The antibody Fv studied here covered a surface of a cystatin domain-containing protein made up of the end of a helix, the loop after it, and neighboring strands and loops. That surface mixed hydrophobic side chains, exposed backbone and a few charges. All structures and binding outcomes described here were computed by a structure prediction model, not measured.

Target sequence: MSNQTAESPVATSLGGWSPYHSLTPNDKKVFEEALKGHLGVKYTPQSVSTQVVAGKNYRFKCTASIPPADVIWEAIVEIYAPLQGLPYITGIIRI

Starting design: VH: EVQLVQSGAEVKKPGESLRISCKGSGYDFTRFYITWVRQMPGKGLEWMGRILPGHSVTNYSPSFQGHVTISADKSISTAYLQWSSLKASDTAMYYCARLDFVLLQSFDYWGQGTLVTVSS VL: DIQMTQSPSSLSASVGDRVTITCRASQSIYIDLNWYQQKPGKAPKLLIYAASILESGVPSRFSGSGSGTDFTLTISSLQPEDFATYYCQQAYDFDIATFGQGTKVEIK

Predicted complex (target, then binder):
């Protein structure tokens, strides 16, 4: 069998973190589900990096705000989407 | 309406086991961390640890790691704080509180407290 | 651990006084600080989050300020119902919360 190059998209994304990229529709659904029911700070995702595990890890680069106050900052919202069950927030890191 | 209702006061002897409860209602219990806070008589608030009931993910304060167990039964929307062997120094008020990390990790709803008295 | 140090530990004041309570973090926590009020025999109540934003239903005589390591809670004109213990809490560390030791506000 020909030896595969190190740049196979599937092989490159397994266990490693992807480059930050624009949200796919699925990425948006994961984010919305993980934040569902929470009020207060509005996190607006700008980009996302993902890691395939048993499930999927996400790092969303977000702008954060507290409407109507004019307070704006940046944060990484970390979310885990298990193979079974709903996605949930595992960390929030101010940047 | 969000409510956290805790089990009633307990009077125990050193060496006994105990499990106290915190029942959440009026929201999706599985989506919010439930936190336990100790307040010793005349003292301040001490964060003990928390659980995310939907996934049984726990974090403990180093001061309480190995001393207490935090668990949940999501089918009845209830979190638990448990000791296998109480000490007199466990005499305190214990609160459960809901963590809302989109309110900058604030505790927006609190249970009424459970007084635990451990004396010989 | 991020340590939170409140000052003073207690104070005596009269109705109508301006009261100032300080909270210092052992490292920068930006604006990630919350304030709670606790009356005897009652659970704590959230007053202020994000250092300065009043929780719904909190009277406007309460205000919060500060960023980085130094934070202040101010009661502009103390009322009888404000005699309580006040706690700050850092909200910067996602994994572990830390409370200040509390400031008891007593009637003079």
């Amino acid at each position: 069998m020909s030896n595969q190059t190190a740049e196979s998209p599937v092989a490159t994304s397994l266990g490693g973190w992807s480059p930050y990229h624009s949200l796919t529709p699925n990425d948006k659904k994961v984010f919305e589900e993980a934040l569902k029911g929470h009020l207060g700070v509005k996190y607006t995702p700008q980009s996302v990096s993902t890691q395939v595990v048993a499930g999927k890890n996400y790092r969303f680069k977000c702008t954060a705000s507290i409407p109507p106050a004019d307070v704006i900052w940046e944060a990484i919202v970390e979310i885990y989407a298990p193979l079974q069950g709903l996605p949930y927030i595992t960390g929030i890191i101010r940047i | 309406e969000v409510q956290l209702v805790q089990s009633g006061a307990e009077v125990k002897k050193p060496g006994e086991s105990l499990r106290i409860s915190c029942k959440g209602s009026g929201y999706d219990f599985t989506r919010f961390y439930i936190t336990w806070v100790r307040q010793m008589p005349g003292k301040g608030l001490e964060w003990m640890g928390r659980i995310l009931p939907g996934h049984s993910v726990t974090n403990y304060s180093p001061s309480f790691q190995g001393h207490v167990t935090i668990s949940a039964d999501k089918s009845i929307s209830t979190a638990y704080l448990q000791w296998s062997s109480l000490k007199a120094s466990d005499t305190a008020m214990y609160y459960c509180a809901r963590l809302d990390f989109v309110l900058l990790q604030s505790f927006d709803y609190w249970g009424q407290g459970t007084l635990v008295t451990v004396s010989s | 651990d991020i340590q939170m140090t409140q000052s003073p530990s207690s104070l005596s004041a009269s109705v109508g006084d301006r009261v100032t309570i300080t909270c210092r973090a052992s490292q920068s926590i930006y604006i990630d600080l919350n304030w709670y009020q606790q009356k005897p025999g009652k659970a704590p109540k959230l007053l202020i989050y994000a250092a300065s934003i009043l929780e719904s239903g909190v009277p406007s005589r309460f205000s919060g300020s500060g960023s980085g390591t130094d934070f202040t809670l101010t009661i502009s004109s103390l009322q009888p119902e404000d005699f309580a213990t006040y706690y700050c809490q850092q909200a910067y560390d996602f994994d572990i919360a830390t409370f200040g030791q509390g400031t008891k506000v007593e009637i003079k």

Numbering runs sequentially along each chain, without an antibody scheme. Binder residues are marked heavy or light, and all others belong to the target. At the start, CDR-H1 met the target from Glu33 to His38, CDR-H2 lay against Tyr88, and CDR-H3 followed the loop from His38 to Val41 while reaching Trp73, Ile89 and Ile92. The light chain covered Ile66, Arg94 and the strand from Ile89 to Ile92. Each mutant was made from the running best, initially this design, and compared with it.

Introducing heavy L104K in CDR-H3 was predicted to lower binding sharply. The leucine had rested against Val41 and Trp73, and the lysine mutant could not be placed reliably. A charged amine probably paid too high a price for shedding water beside these nonpolar side chains. The leucine stayed.

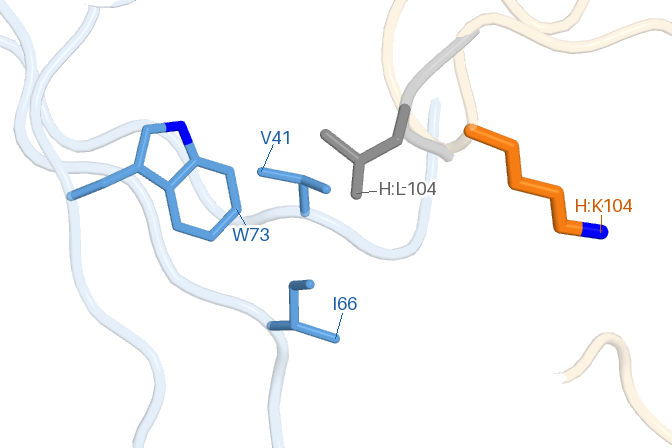
Heavy L104K is shown with the old side chain in gray, the new one in orange, and target Val41, Ile66 and Trp73 in blue. These views use one predicted model apiece and draw its polar contacts as dashes; only those that persist from model to model count as bonds in the text.

Predicted binding with heavy R31H + heavy F101H worsened greatly. In CDR-H1, heavy Arg31 had formed a salt bridge with Glu33, hydrogen-bonded to that residue's backbone, and leaned on Lys36 despite their like charges. In CDR-H3, heavy Phe101 had contacted His38, Ile89 and Ile92. Histidine is shorter than arginine, mostly neutral, and more polar than phenylalanine, so either replacement could have hurt. No dependable structure emerged, and both were dropped.

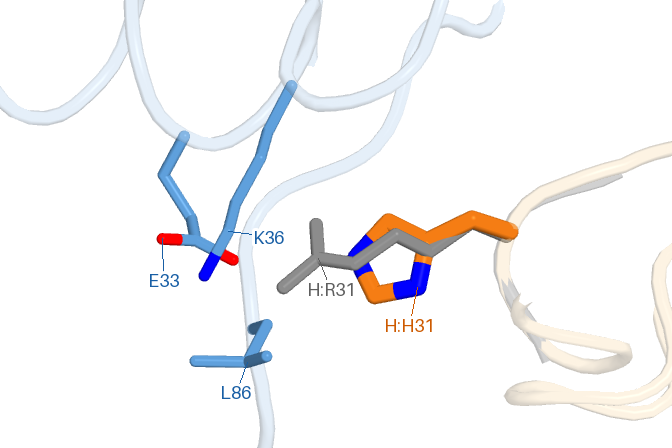
Heavy R31H is shown with target Glu33, Lys36 and Leu86.

On the next prediction, light I31F in CDR-L1 made binding no different. The isoleucine had only grazed Val71 and Arg94, whereas phenylalanine settled against both and reached Trp73. The added contact brought no evident benefit, so the isoleucine was kept.

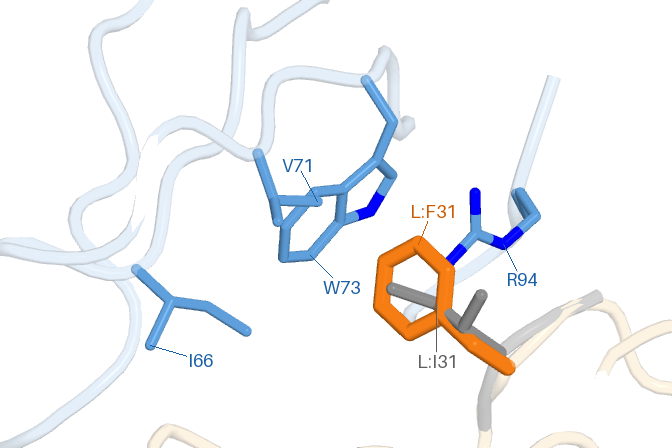
Light I31F is shown with target Ile66, Val71, Trp73 and Arg94.

For the binder carrying heavy L52A in CDR-H2, the modelled association was disfavored relative to the running best. The leucine had lain against Tyr88, which alanine's lone methyl group was probably too short to reach, although the mutant's geometry was uncertain. The replacement was discarded.

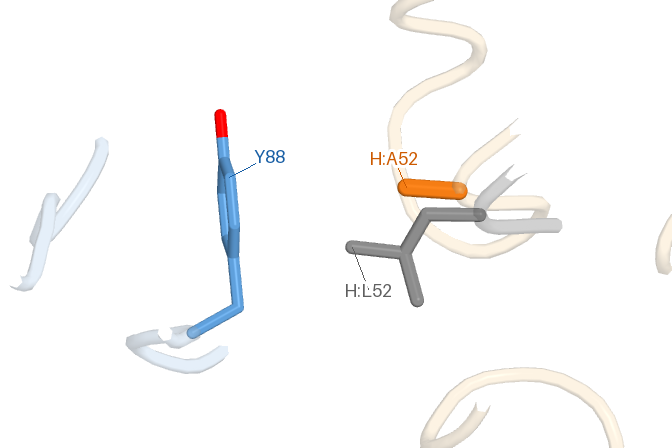
Heavy L52A is shown with target Tyr88.

Introducing heavy F32V in CDR-H1 lowered computed binding. The phenylalanine had covered Gly37 and His38, while valine scarcely reached His38. Hydrogen bonds to that histidine from heavy Asp100 and the backbone of heavy Arg31 also disappeared. The ring seemed to help seat its neighbors against the target loop, and it was retained.

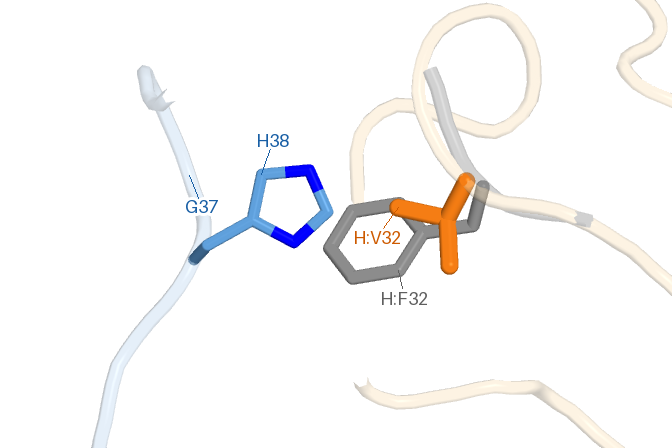
Heavy F32V is shown with target Gly37 and His38.

Predicted binding with heavy Y33R in CDR-H1 improved. The tyrosine had made only glancing contact with Ile89, whereas arginine hydrogen-bonded to its backbone. A long, flexible donor suits an exposed backbone carbonyl, though arginine's charge or shape may have mattered as much as the bond. This mutant became the running best.

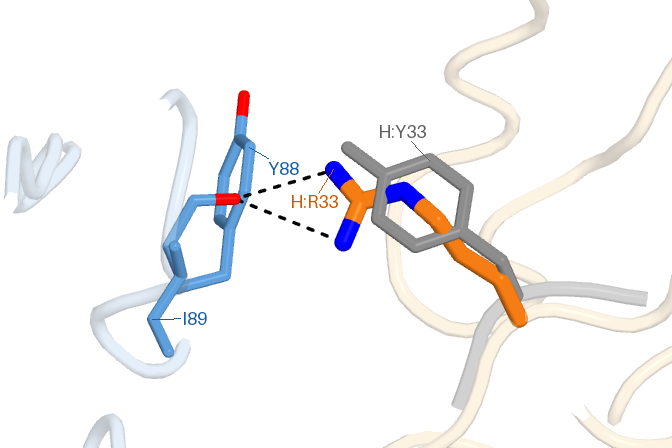
Heavy Y33R is shown with target Tyr88 and Ile89.

According to the prediction, heavy L99Y + light D32V made binding much weaker. Heavy Leu99 in CDR-H3 had just brushed His38, and light Asp32 in CDR-L1 had formed a salt bridge with Arg94. Valine cannot pair with that charge, and the larger tyrosine may have crowded CDR-H3. The mutant had no well-defined placement, and the two effects could not be separated. Neither replacement was kept.

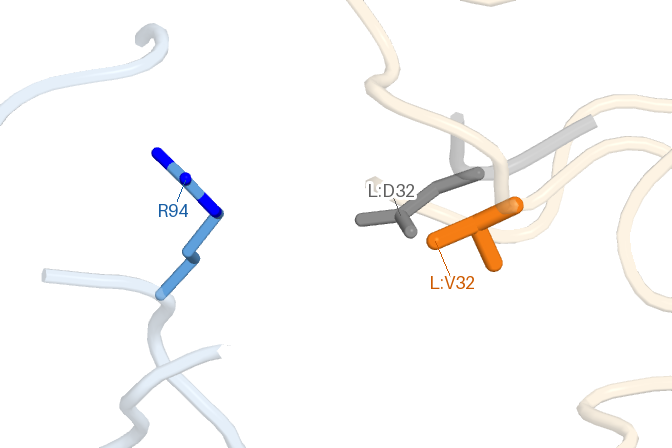
Light D32V is shown with target Arg94.

For the binder carrying light I53V in CDR-L2, the computed association was on par with the running best. Both side chains pressed against Ile66, suggesting that this hydrophobic contact could spare a carbon. The isoleucine remained.

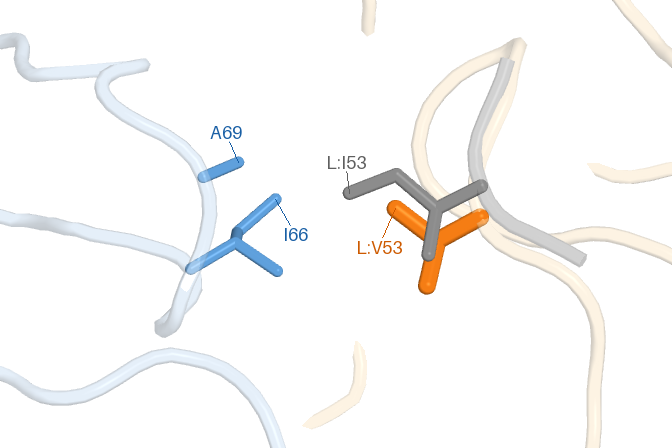
Light I53V is shown with target Ile66 and Ala69.

Introducing heavy F101P in CDR-H3 was predicted to raise binding. In the running best the phenylalanine had sat on Ile89 and Ile92. Proline lay against His38 instead, and neighboring heavy Val102 gave up its contacts with Leu39 and Gly40. These shifts did not explain the gain by themselves. Because proline restricts the backbone, it may have held the loop in a shape suited to the target. It was carried forward.

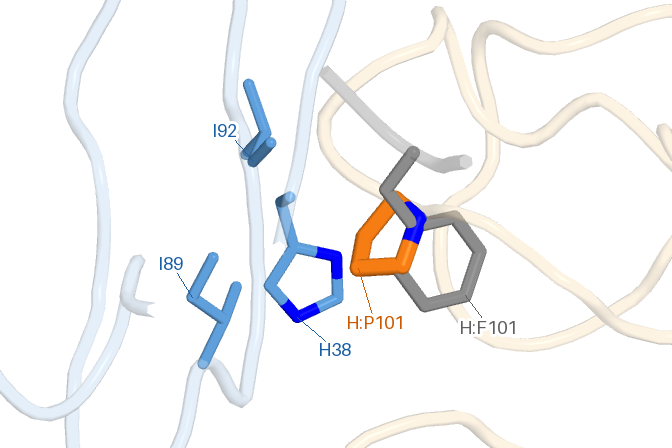
Heavy F101P is shown with target His38, Ile89 and Ile92.

Modelled binding with heavy D100N in CDR-H3 worsened severely. The aspartate had hydrogen-bonded to His38, and the asparagine mutant yielded no trustworthy arrangement. Since the two residues are nearly the same size, the loss pointed to the carboxylate itself, whose charge and two acceptor oxygens could suit a histidine better than an amide does. The aspartate stayed.

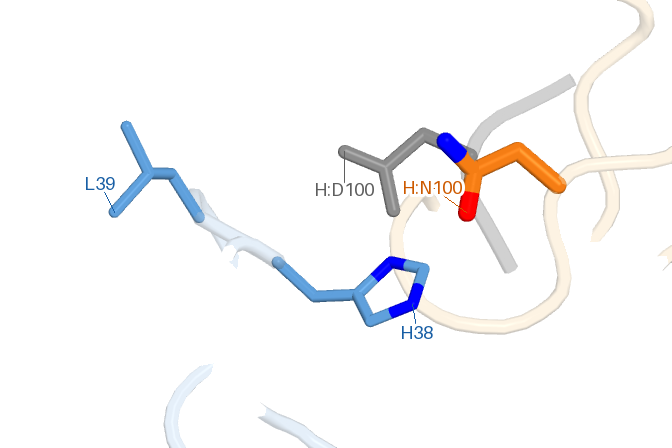
Heavy D100N is shown with target His38 and Leu39.

On its prediction, light D95N in CDR-L3 made binding stronger. The aspartate had only skimmed Thr90, and asparagine had no consistent contact with the target, although heavy Asp100 now nestled against His38. The local contacts offered no explanation. Removing a negative charge that had no partner on the target may have helped, so the same chemical swap could mean different things in different surroundings. The mutant became the running best.

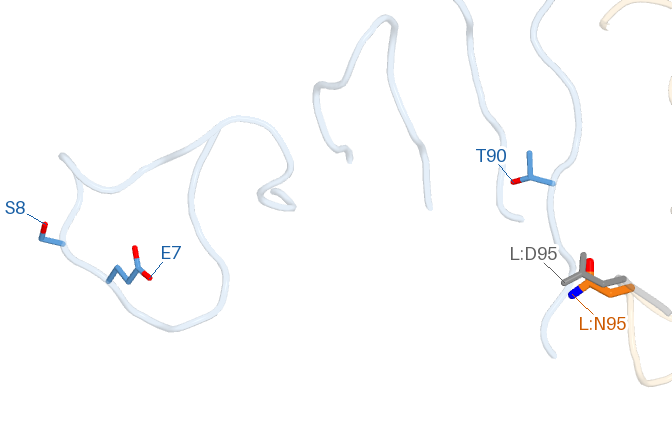
Light D95N is shown with target Glu7, Ser8 and Thr90.

For the binder carrying heavy P101Q, the predicted association was less favorable than for the running best. Proline's contact with His38 gave way to faint contacts with His38 and Ile92. Heavy Asp100 also lost its close fit against His38, while light Tyr92 gained contact with Arg94. Proline had now outperformed both an aromatic and a flexible polar residue, consistent with a role in shaping CDR-H3, and it was kept.

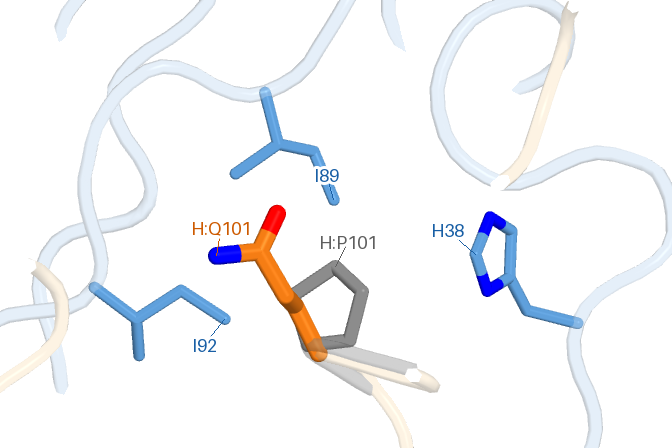
Heavy P101Q is shown with target His38, Ile89 and Ile92.

Introducing heavy R33Y, which restored the starting residue in CDR-H1, lowered predicted binding. This time tyrosine also hydrogen-bonded to the backbone of Ile89, so that bond alone could not account for arginine's advantage. Heavy Pro101 gained contact with Ile89, but heavy Asp100 no longer sat snugly against His38. Arginine may have helped organize the nearby CDR-H3 loop, and it remained in place.

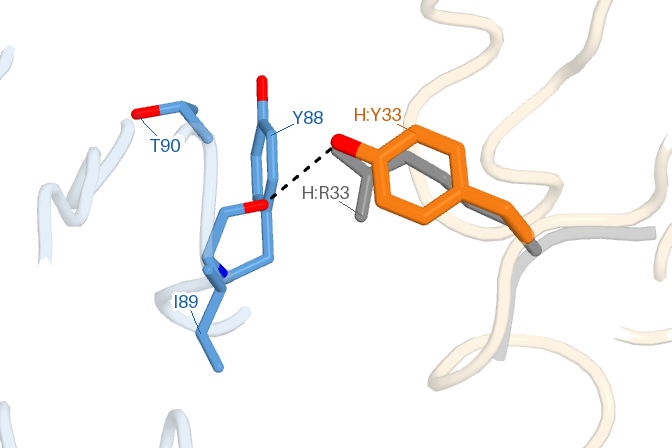
Heavy R33Y is shown with target Tyr88, Ile89 and Thr90.

Computed binding with heavy F32Q in CDR-H1 worsened. Glutamine traded the ring's contact with Gly37 and His38 for a hydrogen bond to the Gly37 backbone, and light Tyr49 lost its hold on Ile66. Together with the valine result, this suggested that a broad, flat face suited this stretch of loop better than a small hydrophobe or a polar group. The phenylalanine stayed.

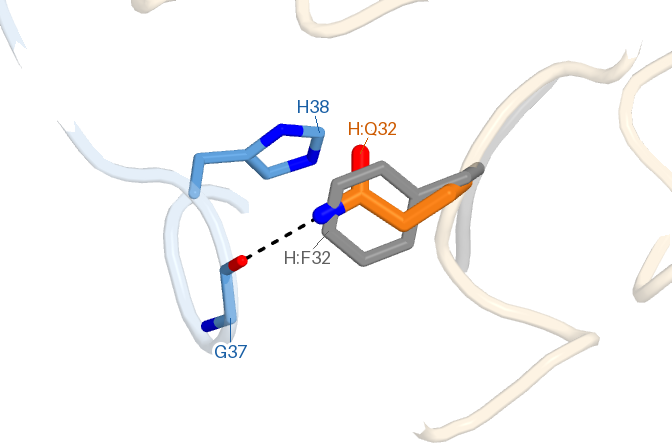
Heavy F32Q is shown with target Gly37 and His38.

In the prediction, heavy L104I + light Y49W made binding stronger. Heavy Leu104 in CDR-H3 had by then been resting on Trp73 alone, whereas isoleucine met both Val41 and Trp73. In the light framework, tryptophan preserved the tyrosine's contact with Ile66 and extended to Gly40. Heavy Val102 also gained Gly40 and Val41, and light Tyr92 regained Arg94. The pair appeared to fill this nonpolar patch more completely, though neither replacement could be credited alone. Both were carried forward.

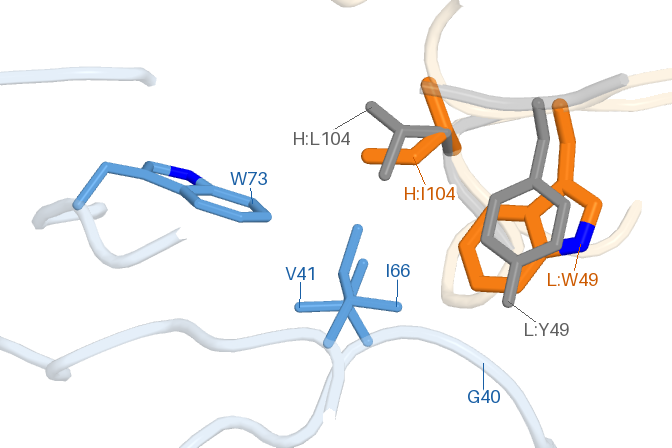
Heavy L104I + light Y49W is shown with target Gly40, Val41, Ile66 and Trp73.

For the binder carrying heavy Q105S + light A91G, in CDR-H3 and CDR-L3, the modelled association was level with the running best. Serine lost the glutamine's marginal contact with Ile92, and neither residue at light position 91 engaged the target consistently. Elsewhere, heavy Pro101 gained Ile89 while light Phe94 lost Ile92, changes that may have offset each other. The pair was not adopted.

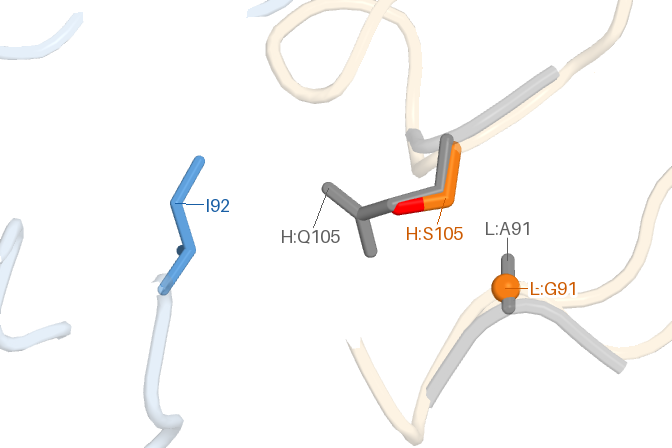
Heavy Q105S + light A91G is shown with target Ile92.

Introducing light F94T in CDR-L3 was predicted to lower binding. The phenylalanine had stretched across Ile89, Thr90, Gly91 and Ile92, while threonine hardly reached Ile92. Heavy His55 also lost contact with Gly85. A glycine leaves a strand's face open to a flat ring, and the small, polar threonine probably could not cover that space. The phenylalanine was retained.

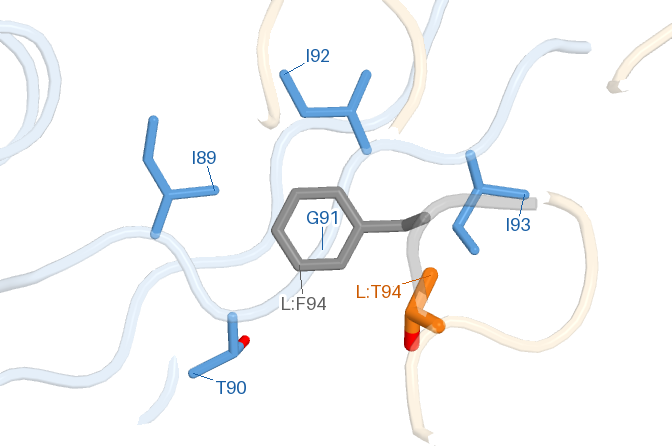
Light F94T is shown with target Ile89, Thr90, Gly91, Ile92 and Ile93.

Predicted binding with light Y92L in CDR-L3 held. Leucine lay against Arg94 just as tyrosine had, suggesting that this contact depended on nonpolar bulk more than on an aromatic ring or a hydroxyl. The running best was unchanged.

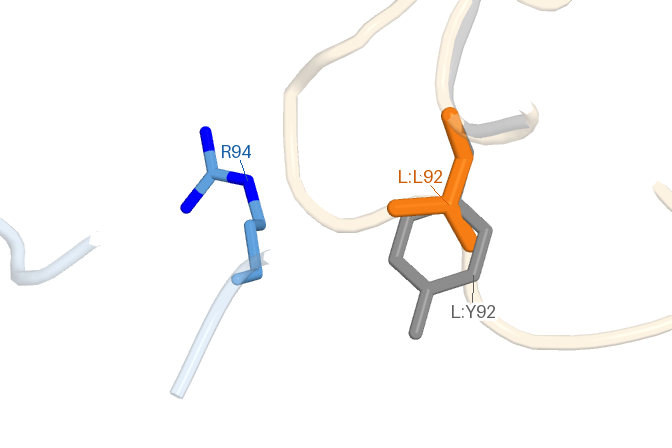
Light Y92L is shown with target Arg94.

The best design overall carried heavy Y33R + heavy F101P + heavy L104I + light Y49W + light D95N. It was predicted to bind far better than the starting design, and its interface was modelled with confidence.

Final design: VH: EVQLVQSGAEVKKPGESLRISCKGSGYDFTRFRITWVRQMPGKGLEWMGRILPGHSVTNYSPSFQGHVTISADKSISTAYLQWSSLKASDTAMYYCARLDPVLIQSFDYWGQGTLVTVSS VL: DIQMTQSPSSLSASVGDRVTITCRASQSIYIDLNWYQQKPGKAPKLLIWAASILESGVPSRFSGSGSGTDFTLTISSLQPEDFATYYCQQAYDFNIATFGQGTKVEIK

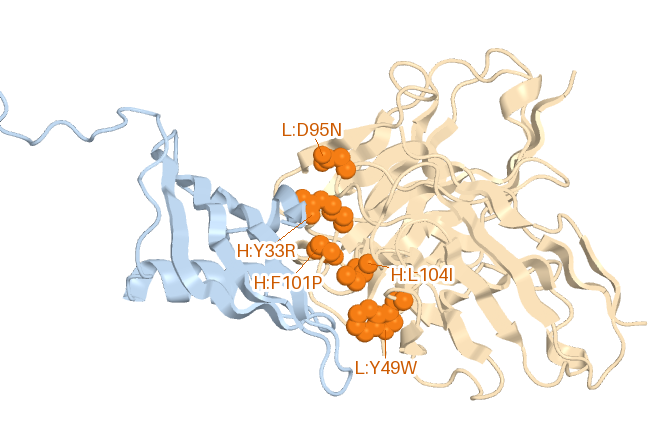
The whole final complex is shown with the target in pale blue, the binder in pale orange, and the side chains that differ from the start as orange spheres.

Taken together, the predictions favored a binder that closely held the target loop around His38. That meant a flat aromatic ring at heavy 32, a carboxylate at heavy 100 and proline at heavy 101, with heavy Val102 bonding backbone to backbone with Val41. Beside the loop, they favored nonpolar cover for Gly40, Val41, Ile66 and Trp73, best supplied by heavy Ile104 and light Trp49 together. Along the strand from Tyr88 to Ile92, they preferred leucine at heavy 52, arginine at heavy 33 and phenylalanine at light 94. Salt bridges from heavy Arg31 to Glu33 and from light Asp32 to Arg94 also appeared worth keeping, although each was tested only alongside another replacement.

The predictions were indifferent to the hydrophobic exchanges tried at light 31, 53 and 92. They disfavored lysine beside Val41 and Trp73, an amide in place of the aspartate facing His38, and smaller or polar substitutes for the rings at heavy 32 and light 94. Negative charge was favored where it had a partner on the target, while at light 95, where it had none, neutral asparagine was preferred.